Client: What are the target and the starting binder?

Consultant: The target is an HPr domain-containing protein from Paenibacillus, possibly one domain of a longer protein. The binder is a nanobody, numbered here sequentially along its chain.

Target sequence: MKKTFIVKNTDGLHYRPASLIVEIAQQAPCSLKLIKEGKTANPASMMSILKLGVKYGEAITIETEGDHAESILDAIGRIIETNEE

Starting nanobody sequence: QVQLVESGGGLVQAGDSLRLSCAASGRTSSSAAMGWFRQALGKEREFVAVIIGSVGVTYYTDSVKGRFTISRDNAKNTVYLQMNSLKPEDTAVYYCARAKGNRKLGPRPSDWNAYWGQGTQVTVSS

Predicted complex (target, then binder):
């Protein structure tokens, strides 16, 4: 399944929100991809996420497949839409 | 090394609620995945609920969604399972699990590479 989210963290997907995503993606029972403008990233890899260079107000798509894919997708979506300041 | 002790099981009637606790001792991490499995007589141990990550992401097996809630208290190294609207089909020994690492958590007990508690019996009569 796929959903697109608008980044609401004012510093974009920088180190802190990226680390939260990595925590979930490494243990999640499903496969995950982050997609920005046709480029894919492995959300279990900090470097992979940071290389996307996603900034405040930009769209990012989350794709999940497998067990509990919807729950995991929504959880990562909430991290992306949370402004941690 | 980690030891897990479950408590809160018992005999109840259909529609009742129970709250299970699982206290961890030894070295633990606040972000380590913790969860509950259950094993009914004559069946394999099955996944029930998990809480993962420092933000506390949860998911459940379909048969308990909306009725069971997993939560944790990191200061006490304790995870809970609030079980509402219990059904006879929920009768099982409930096991607490704590993942040892950061590997993917599959639905089978062996997928977790976990520490396990000794179990607490929940019996729901009609």
């Amino acid at each position: 399944m796929k959903k697109t989210f608008i980044v609401k963290n004012t510093d974009g997907l920088h180190y802190r929100p990226a680390s939260l995503i990595v925590e979930i993606a490494q243990q999640a029972p499903c496969s995950l991809k982050l997609i920005k403008e046709g480029k894919t990233a492995n959300p279990a890899s900090m470097m992979s996420i940071l290389k996307l260079g996603v900034k405040y107000g930009e769209a990012i798509t989350i794709e999940t497949e497998g067990d509990h894919a919807e729950s995991i997708l929504d959880a990562i979506g909430r991290i992306i839409e949370t402004n941690e300041e | 090394q980690v030891q897990l002790v479950e408590s809160g099981g018992g005999l109840v009637q259909a529609g009742d609620s129970l709250r299970l606790s699982c206290a961890a001792s030894g070295r633990t991490s606040s972000s380590a995945a913790m969860g509950w499995f259950r094993q009914a007589l004559g069946k394999e141990r099955e996944f029930v609920a998990v809480i993962i990550g420092s933000v506390g992401v949860t998911y459940y097996t379909d048969s308990v969604k909306g009725r069971f809630t997993i939560s944790r208290d990191n200061a006490k190294n304790t995870v809970y399972l609030q079980m509402n609207s219990l059904k006879p089909e929920d009768t099982a020994v409930y096991y607490c699990a704590r993942a040892k690492g950061n590997r993917k958590l599959g639905p089978r007990p062996s997928d977790w590479n976990a520490y396990w508690g000794q179990g607490t019996q929940v019996t729901v009569s009609s």

Client: How does the starting design sit, and how solid is that picture?

Consultant: In the model, CDR2 and CDR3 do most of the work. From CDR2, I52 and V57 rest on the target's I24, V57 also reaches A75, V55 covers L20, and S54 hydrogen-bonds to E23. Y59 lies against the target's P29, H68 and I72. From CDR3, N102 and K104 meet Q26, L105 meets Q27, and K104 also bonds to the backbone of A28 and C30. Structures and binding outcomes alike are computed; no measured affinity stands behind them.

Client: Does N102R leave binding intact?

Consultant: Yes, and it is predicted to improve it, so this variant becomes the running best. N102, in CDR3, bonds to and packs against the target's Q26. R102 keeps that bond, spreads over E23, Q26 and Q27, and adds a salt bridge with E23. A likely reason is charge: a long, positive side chain suits a site with an acidic residue within reach.

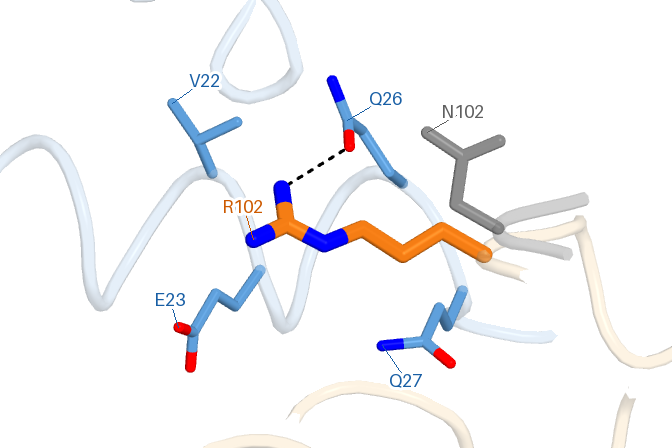
Close-up of N102R with target residues V22, E23, Q26 and Q27; the old side chain is gray, the new one orange and the target blue. Only one of the repeated predictions is pictured each time, with dashes for its possible hydrogen bonds; the text goes by what most predictions agree on, which may be fewer bonds.

Client: Is the L105N variant worth synthesizing if my goal is tighter binding?

Consultant: No, it is predicted to bind worse, and the running best stands. L105, in CDR3, pairs backbone to backbone with the target's Q27 and packs on it. N105 only grazes Q27 and A28, and R102 loses its salt bridge with E23. Asparagine's smaller, more polar side chain is probably a poor stand-in for leucine here.

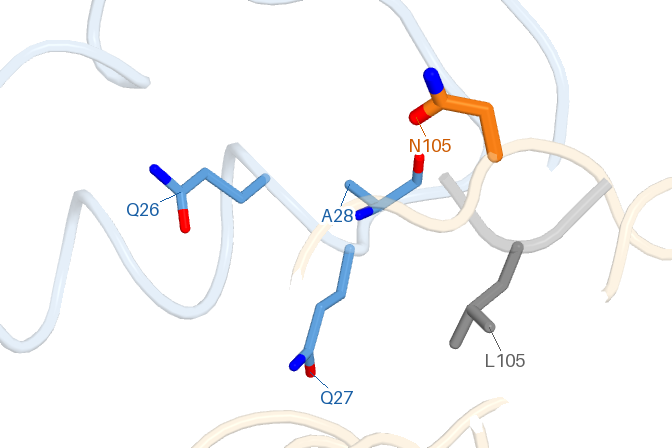
Close-up of L105N with target residues Q26, Q27 and A28.

Client: Before I put Y59L with K104Y on the order sheet, tell me: does the pair hurt binding to the target?

Consultant: Yes, binding is predicted to suffer, so neither change is kept. In CDR2, L59 touches the same P29, H68 and I72 as Y59 did. In CDR3, K104 pairs with the backbone of Q26 and packs on P29; Y104 instead packs on A28, P29 and C30 and bonds to P29's backbone. Losing the aromatic ring at 59 may matter, but the two changes can't be separated.

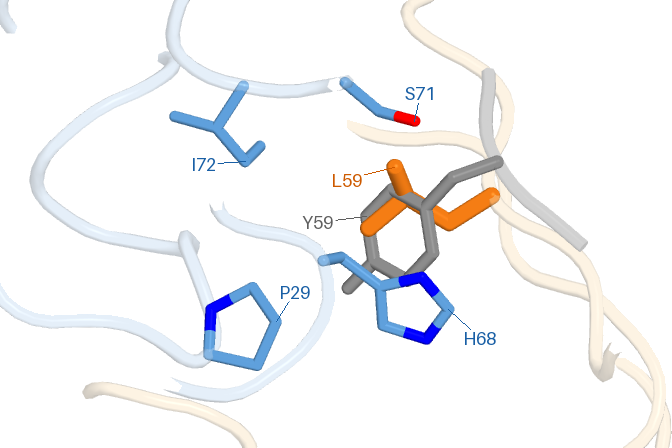
Close-up of Y59L with target residues P29, H68, S71 and I72.

Client: Is it true that A32L plus R102K would leave binding to the target unaffected?

Consultant: Yes, the prediction is essentially unchanged, and the running best stays as it is. L32, in CDR1, grazes the target's Q27 just as A32 did. K102 still packs on Q26 and Q27 but gives up the salt bridge with E23 and the bond to Q26. Meanwhile K104's side chain gains bonds to the backbone of A28 and C30, which may offset the loss.

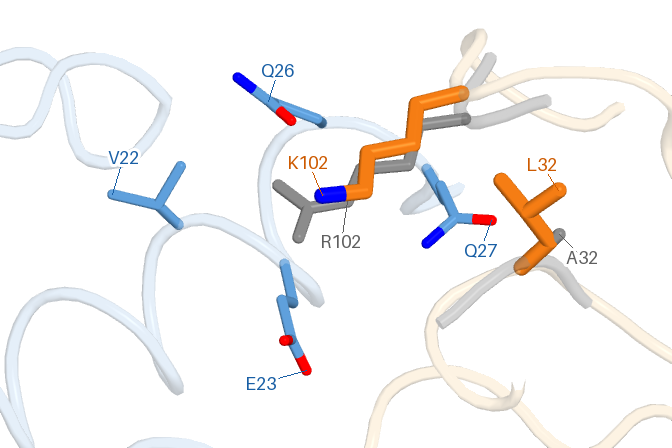
Close-up of R102K and A32L with target residues V22, E23, Q26 and Q27.

Client: Someone tells me that Y59Q with K104L would impair recognition of the target. True?

Consultant: True, and the predicted loss is large; the running best stands. Y59 covers the target's P29, H68 and I72, while K104 pairs with Q26 and packs on P29. Neither replacement can be placed reliably in the model, so the contacts don't explain the result. The pair does remove an aromatic ring and a positive charge, either of which could matter.

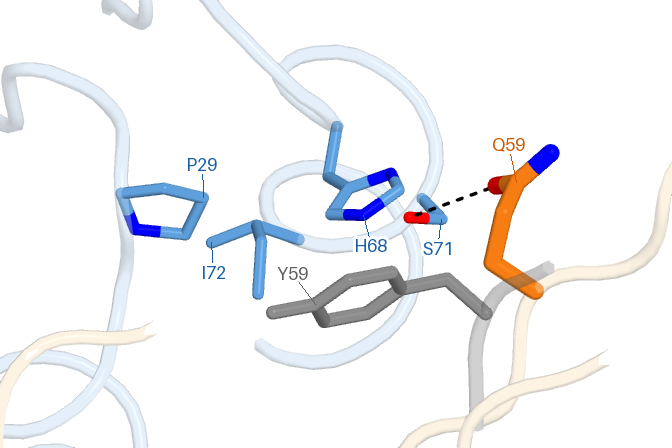
Close-up of Y59Q with target residues P29, H68, S71 and I72.

Client: Does V55L together with Y59I leave binding intact?

Consultant: No, it is predicted to impair binding badly, and the pair is dropped. Both positions are in CDR2. L55 keeps V55's contact with the target's L20 and adds I79. I59 still meets H68 and I72 but loses P29. The gain at 55 evidently doesn't rescue the variant, and the missing aromatic surface at 59 is a plausible cause, though not an isolated one.

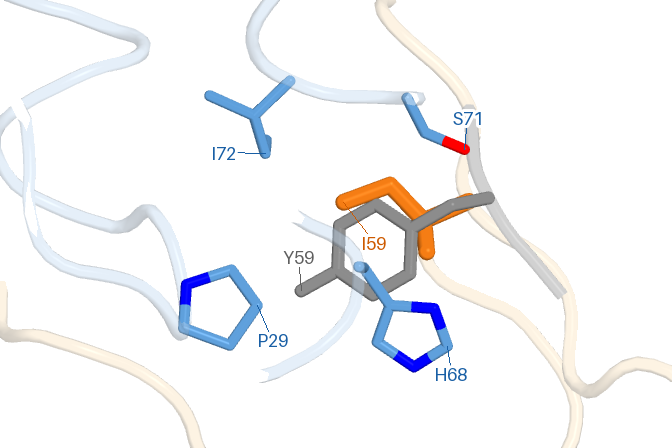
Close-up of Y59I with target residues P29, H68, S71 and I72.

Client: Is the variant with R102G and P107S worth synthesizing if my goal is tighter binding?

Consultant: No, it probably binds worse by this prediction, and the running best is unchanged. G102 makes no lasting contact, so the packing on E23, Q26 and Q27 disappears along with the salt bridge. S107, also in CDR3, bonds to the target's D67, which P107 only grazed. K104's side chain picks up bonds to the backbone of A25, A28 and C30. Glycine has no side chain to replace arginine's contacts, a likely cost, though the changes came together.

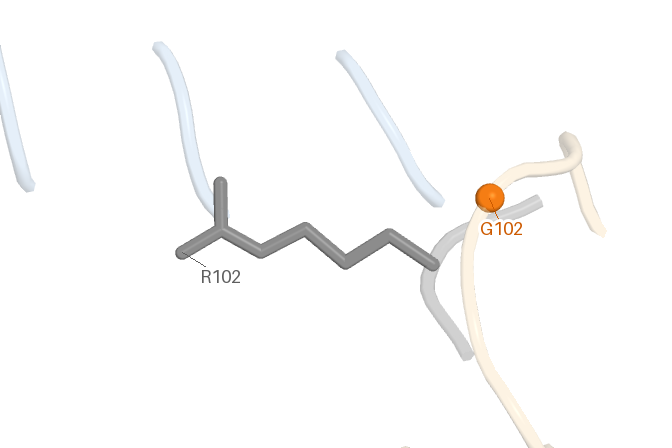
Close-up of R102G, with the old binder laid onto the new pose; no target residue is close enough to be drawn.

Client: Before I put A33S with S54N on the order sheet, tell me: does it hurt binding to the target?

Consultant: No, it is predicted to be essentially neutral, so the running best stays. In CDR1, A33 bonds to the target's Q27 through its backbone; S33 does so through its side chain. In CDR2, N54 keeps the backbone bond to E23 but loses the side-chain one, while neighboring V55 gains contact with E23. These gains and losses may roughly cancel.

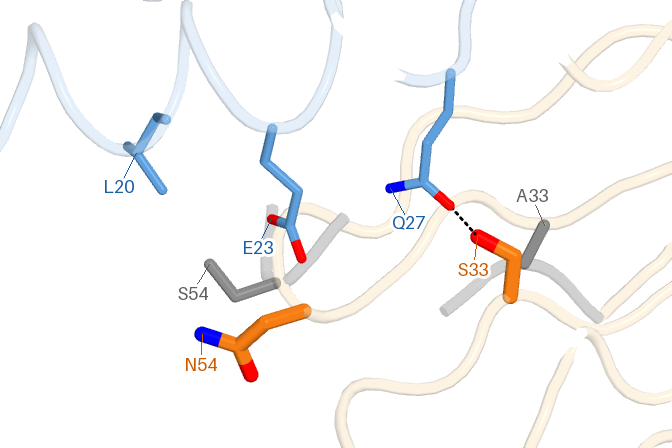
Close-up of S54N and A33S with target residues L20, E23 and Q27.

Client: Is it true that I52F plus R103H would leave binding to the target unaffected?

Consultant: No, binding is predicted to rise, and both changes carry forward into the running best. I52, in CDR2, packs only on the target's I24, whereas F52 covers I24, Q27 and I72. H103, in CDR3, grazes Q26 and Q27 much as R103 did. Phenylalanine's larger aromatic surface is the likelier source of the gain, but no variant tests it alone.

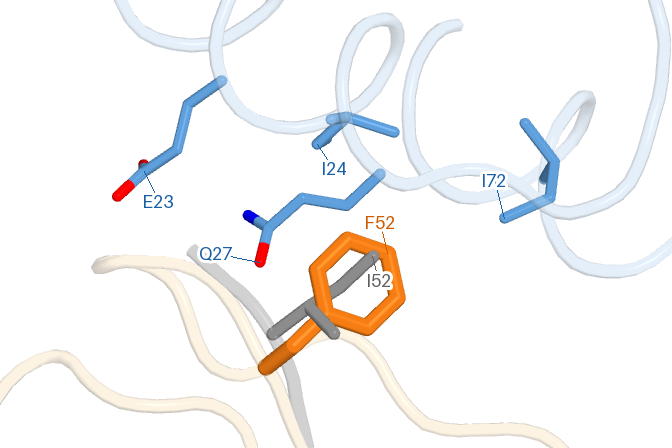
Close-up of I52F with target residues E23, I24, Q27 and I72.

Client: S54T with P107S would impair recognition of the target. True?

Consultant: Not true; recognition is predicted to improve, and both changes join the running best. T54 keeps S54's two bonds to the target's E23, one from backbone and one from side chain, and adds packing on L20. S107 makes no steady contact, where P107 only grazed D67. Threonine's extra methyl group plausibly helps, though the pair was judged as a unit.

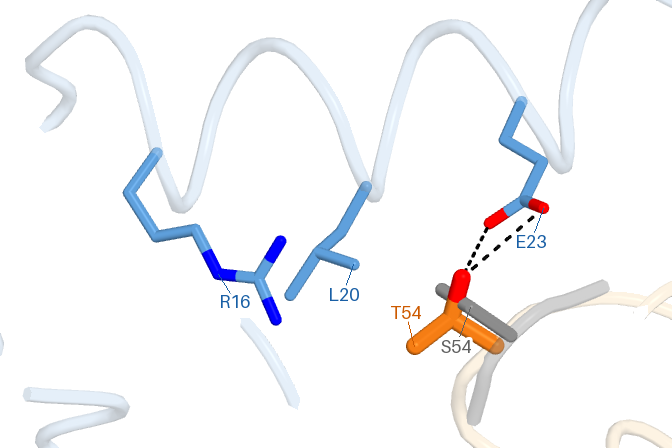
Close-up of S54T with target residues R16, L20 and E23.

Client: Does F52G with T54A leave binding intact?

Consultant: No, the predicted damage is severe, and the running best holds. F52 had covered I24, Q27 and I72, and T54 had held E23 and packed on L20. G52 and A54 merely graze E23. The whole binder shifts, Y59 loses P29, and R102 no longer packs on E23. Stripping away two side chains' worth of contact is a reasonable explanation, without saying which loss counts more.

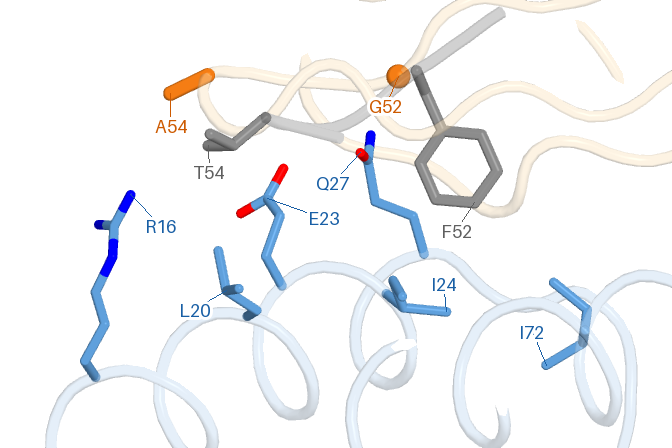
Close-up of F52G and T54A with target residues R16, L20, E23, I24, Q27 and I72.

Client: Is the variant with Y59S and L105S worth synthesizing if my goal is tighter binding?

Consultant: No, it is predicted to bind far worse, and neither change is kept. S59 bonds to the target's H68 and packs on it, but P29 and I72 are lost. S105 gives up both the pairing with Q27 and the packing there; its backbone bonds to H68 instead. Small, polar serines probably can't replace the surface of tyrosine and leucine, though the two effects remain tangled.

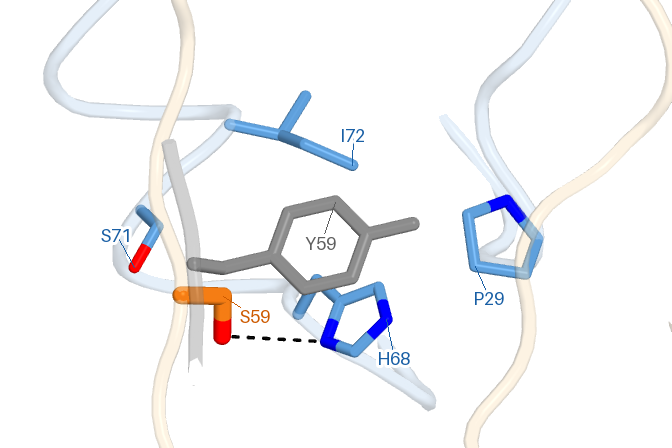
Close-up of Y59S with target residues P29, H68, S71 and I72.

Client: Before I put Y59T with R102K on the order sheet, tell me: does it hurt binding to the target?

Consultant: Yes, binding is predicted to suffer, so the running best stays. T59 bonds to the target's H68 and S71 but packs only on H68. K102 packs on Q27 alone, without the salt bridge to E23 or the bond to Q26. Since R102K was neutral alongside A32L in an earlier background, losing the ring at 59 is the stronger suspect, not a proven one.

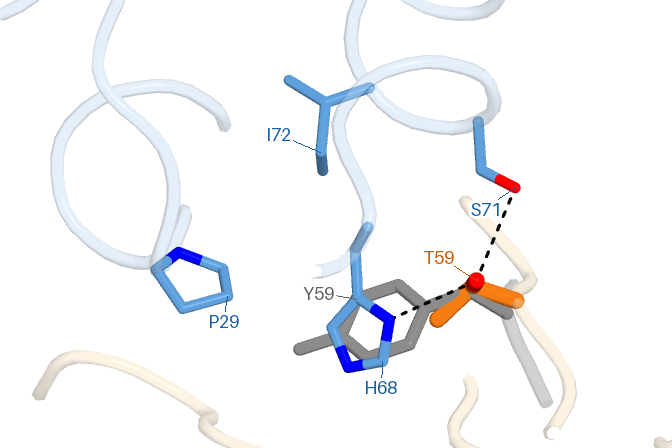
Close-up of Y59T with target residues P29, H68, S71 and I72.

Client: Is it true that F52I plus V57M would leave binding to the target unaffected?

Consultant: No, binding is predicted to drop, and the pair is set aside. I52 packs only on the target's Q27, losing I24 and I72. M57, also in CDR2, does more than V57: it keeps I24 and A75 and adds S71 and I72. The extra reach at 57 apparently doesn't make up for the aromatic surface lost at 52, if that is indeed the cause.

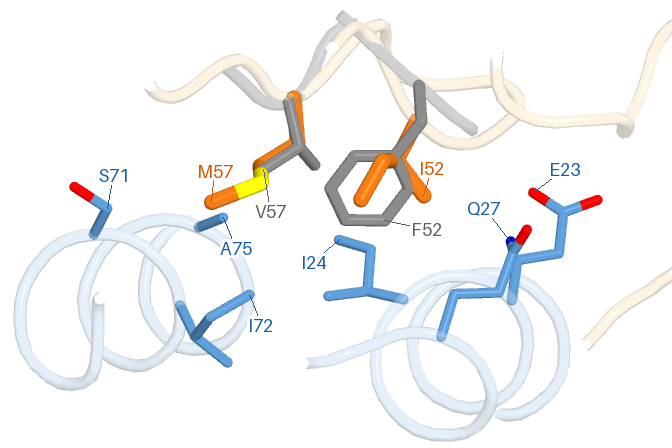
Close-up of V57M and F52I with target residues E23, I24, Q27, S71, I72 and A75.

Client: A33M would impair recognition of the target. True?

Consultant: True, recognition is predicted to be strongly impaired, and the running best stands. A33, in CDR1, only grazes the target's Q27. M33 packs on it, as does K104, but L105 loses its own packing there. This change was tried alone, so the loss belongs to it; the bulkier side chain probably crowds a spot that L105 needs.

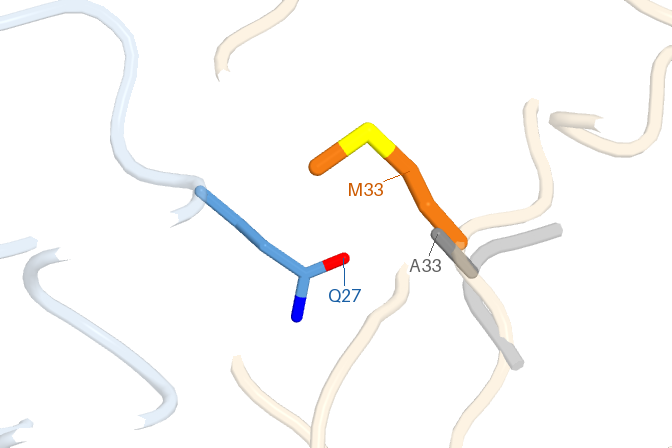
Close-up of A33M with target residue Q27.

Client: Does Y59W leave binding intact?

Consultant: No, it is predicted to impair binding, so Y59 stays. W59 packs on the same three target residues, P29, H68 and I72, but F52 loses its contact with I72. Tryptophan is larger than tyrosine, and its bulk may come at the neighboring phenylalanine's expense.

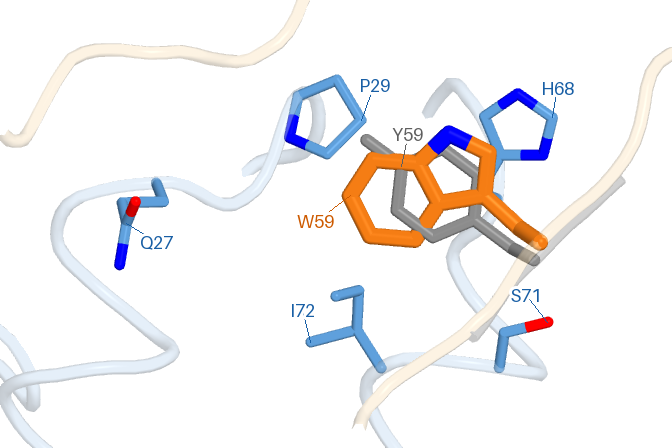
Close-up of Y59W with target residues Q27, P29, H68, S71 and I72.

Client: Is the L105P variant worth synthesizing if my goal is tighter binding?

Consultant: No, it is predicted to bind much worse, and the running best is unchanged. P105 still packs on the target's Q27, and K104 now does too, but the backbone pairing between 105 and Q27 is gone. As the packing survives, the lost pairing is the likelier cause.

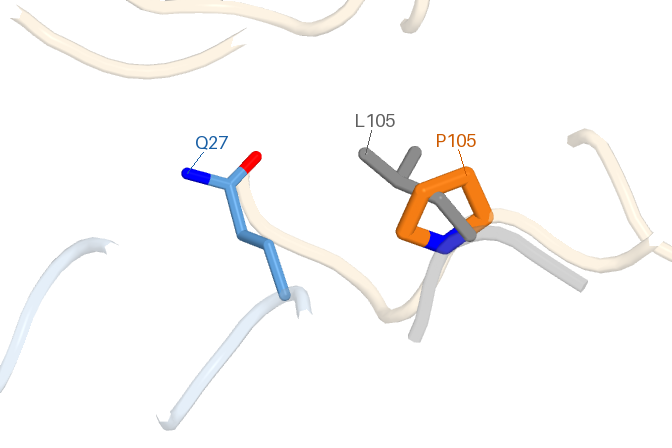
Close-up of L105P with target residue Q27.

Client: Before I put Y59F on the order sheet, tell me: does it hurt binding to the target?

Consultant: No, it's essentially neutral by prediction, and the running best keeps its tyrosine. F59 packs on the same P29, H68 and I72. The two side chains differ only by a hydroxyl, which therefore seems to contribute little.

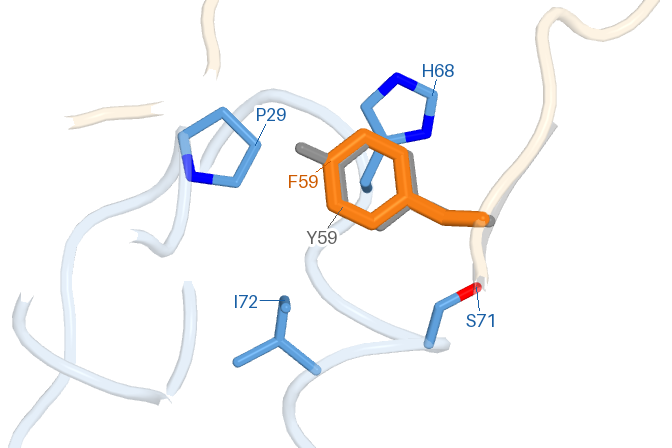
Close-up of Y59F with target residues P29, H68, S71 and I72.

Client: Is it true that F52V plus T54N would leave binding to the target unaffected?

Consultant: No, binding is predicted to drop sharply, and neither change is kept. V52 packs only on the target's E23, and N54 just grazes it. The binder shifts, V57 loses A75, and Y59 trades P29 for S71. Valine is smaller than phenylalanine and has no ring, which probably contributes, but the pair can't be split.

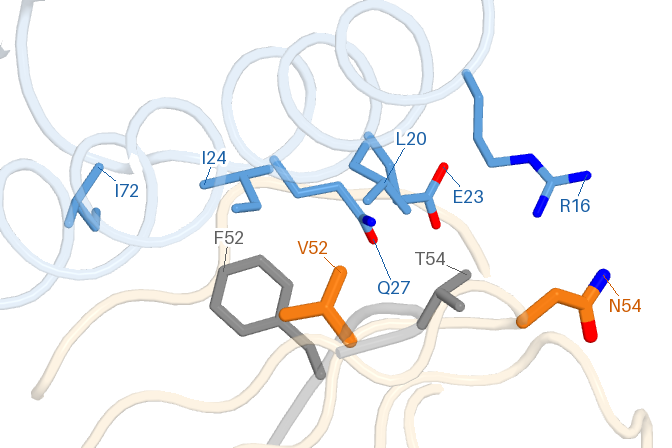
Close-up of F52V and T54N with target residues R16, L20, E23, I24, Q27 and I72.

Client: Which design comes out on top, and how does it compare with the start?

Consultant: The overall best carries N102R, I52F, R103H, S54T and P107S, and is predicted to bind far better than the starting design.

Final nanobody sequence: QVQLVESGGGLVQAGDSLRLSCAASGRTSSSAAMGWFRQALGKEREFVAVIFGTVGVTYYTDSVKGRFTISRDNAKNTVYLQMNSLKPEDTAVYYCARAKGRHKLGSRPSDWNAYWGQGTQVTVSS

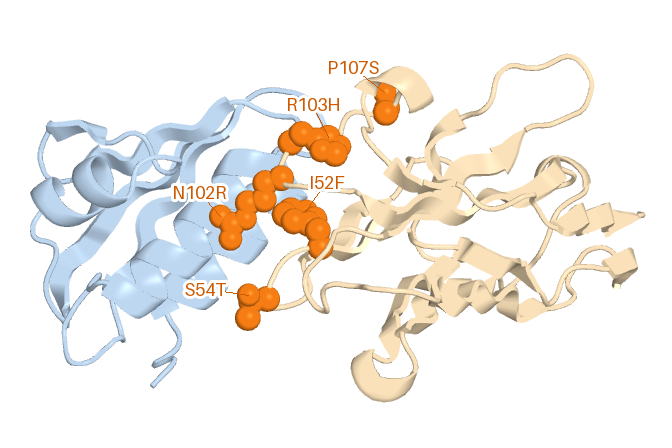
The whole final complex, with the target pale blue, the binder pale orange and the side chains that differ from the start as orange spheres.

Client: What does this target want from a binder?

Consultant: The predictions favor a CDR2 that covers the greasy patch formed by the target's L20, I24, I72 and A75. Position 52 favors a phenylalanine; glycine, isoleucine and valine all did worse there, though always alongside another change. Position 54 favors threonine, which can hold E23 and touch L20 at once. V55 and V57 supply further hydrophobic contact, and enlarging them appeared only in losing pairs.

Position 59 wants a single aromatic ring against P29, H68 and I72. Tyrosine and phenylalanine look equivalent, and tryptophan alone is worse. Leucine, isoleucine, glutamine, serine and threonine also lost, each in company.

In CDR3, position 102 favors a long, positive side chain near E23, Q26 and Q27. Arginine beat asparagine on its own, and lysine may be tolerated. L105 is best left alone: asparagine and proline each hurt by themselves, pointing to both its packing and its backbone pairing with Q27. K104 was replaced only in losing pairs, so keeping it is the cautious choice.

The things to avoid are bulk at position 33, small or polar replacements at 59, and trading away the ring at 52. Positions 103 and 107 barely meet the target, so their share in the gains remains unsettled.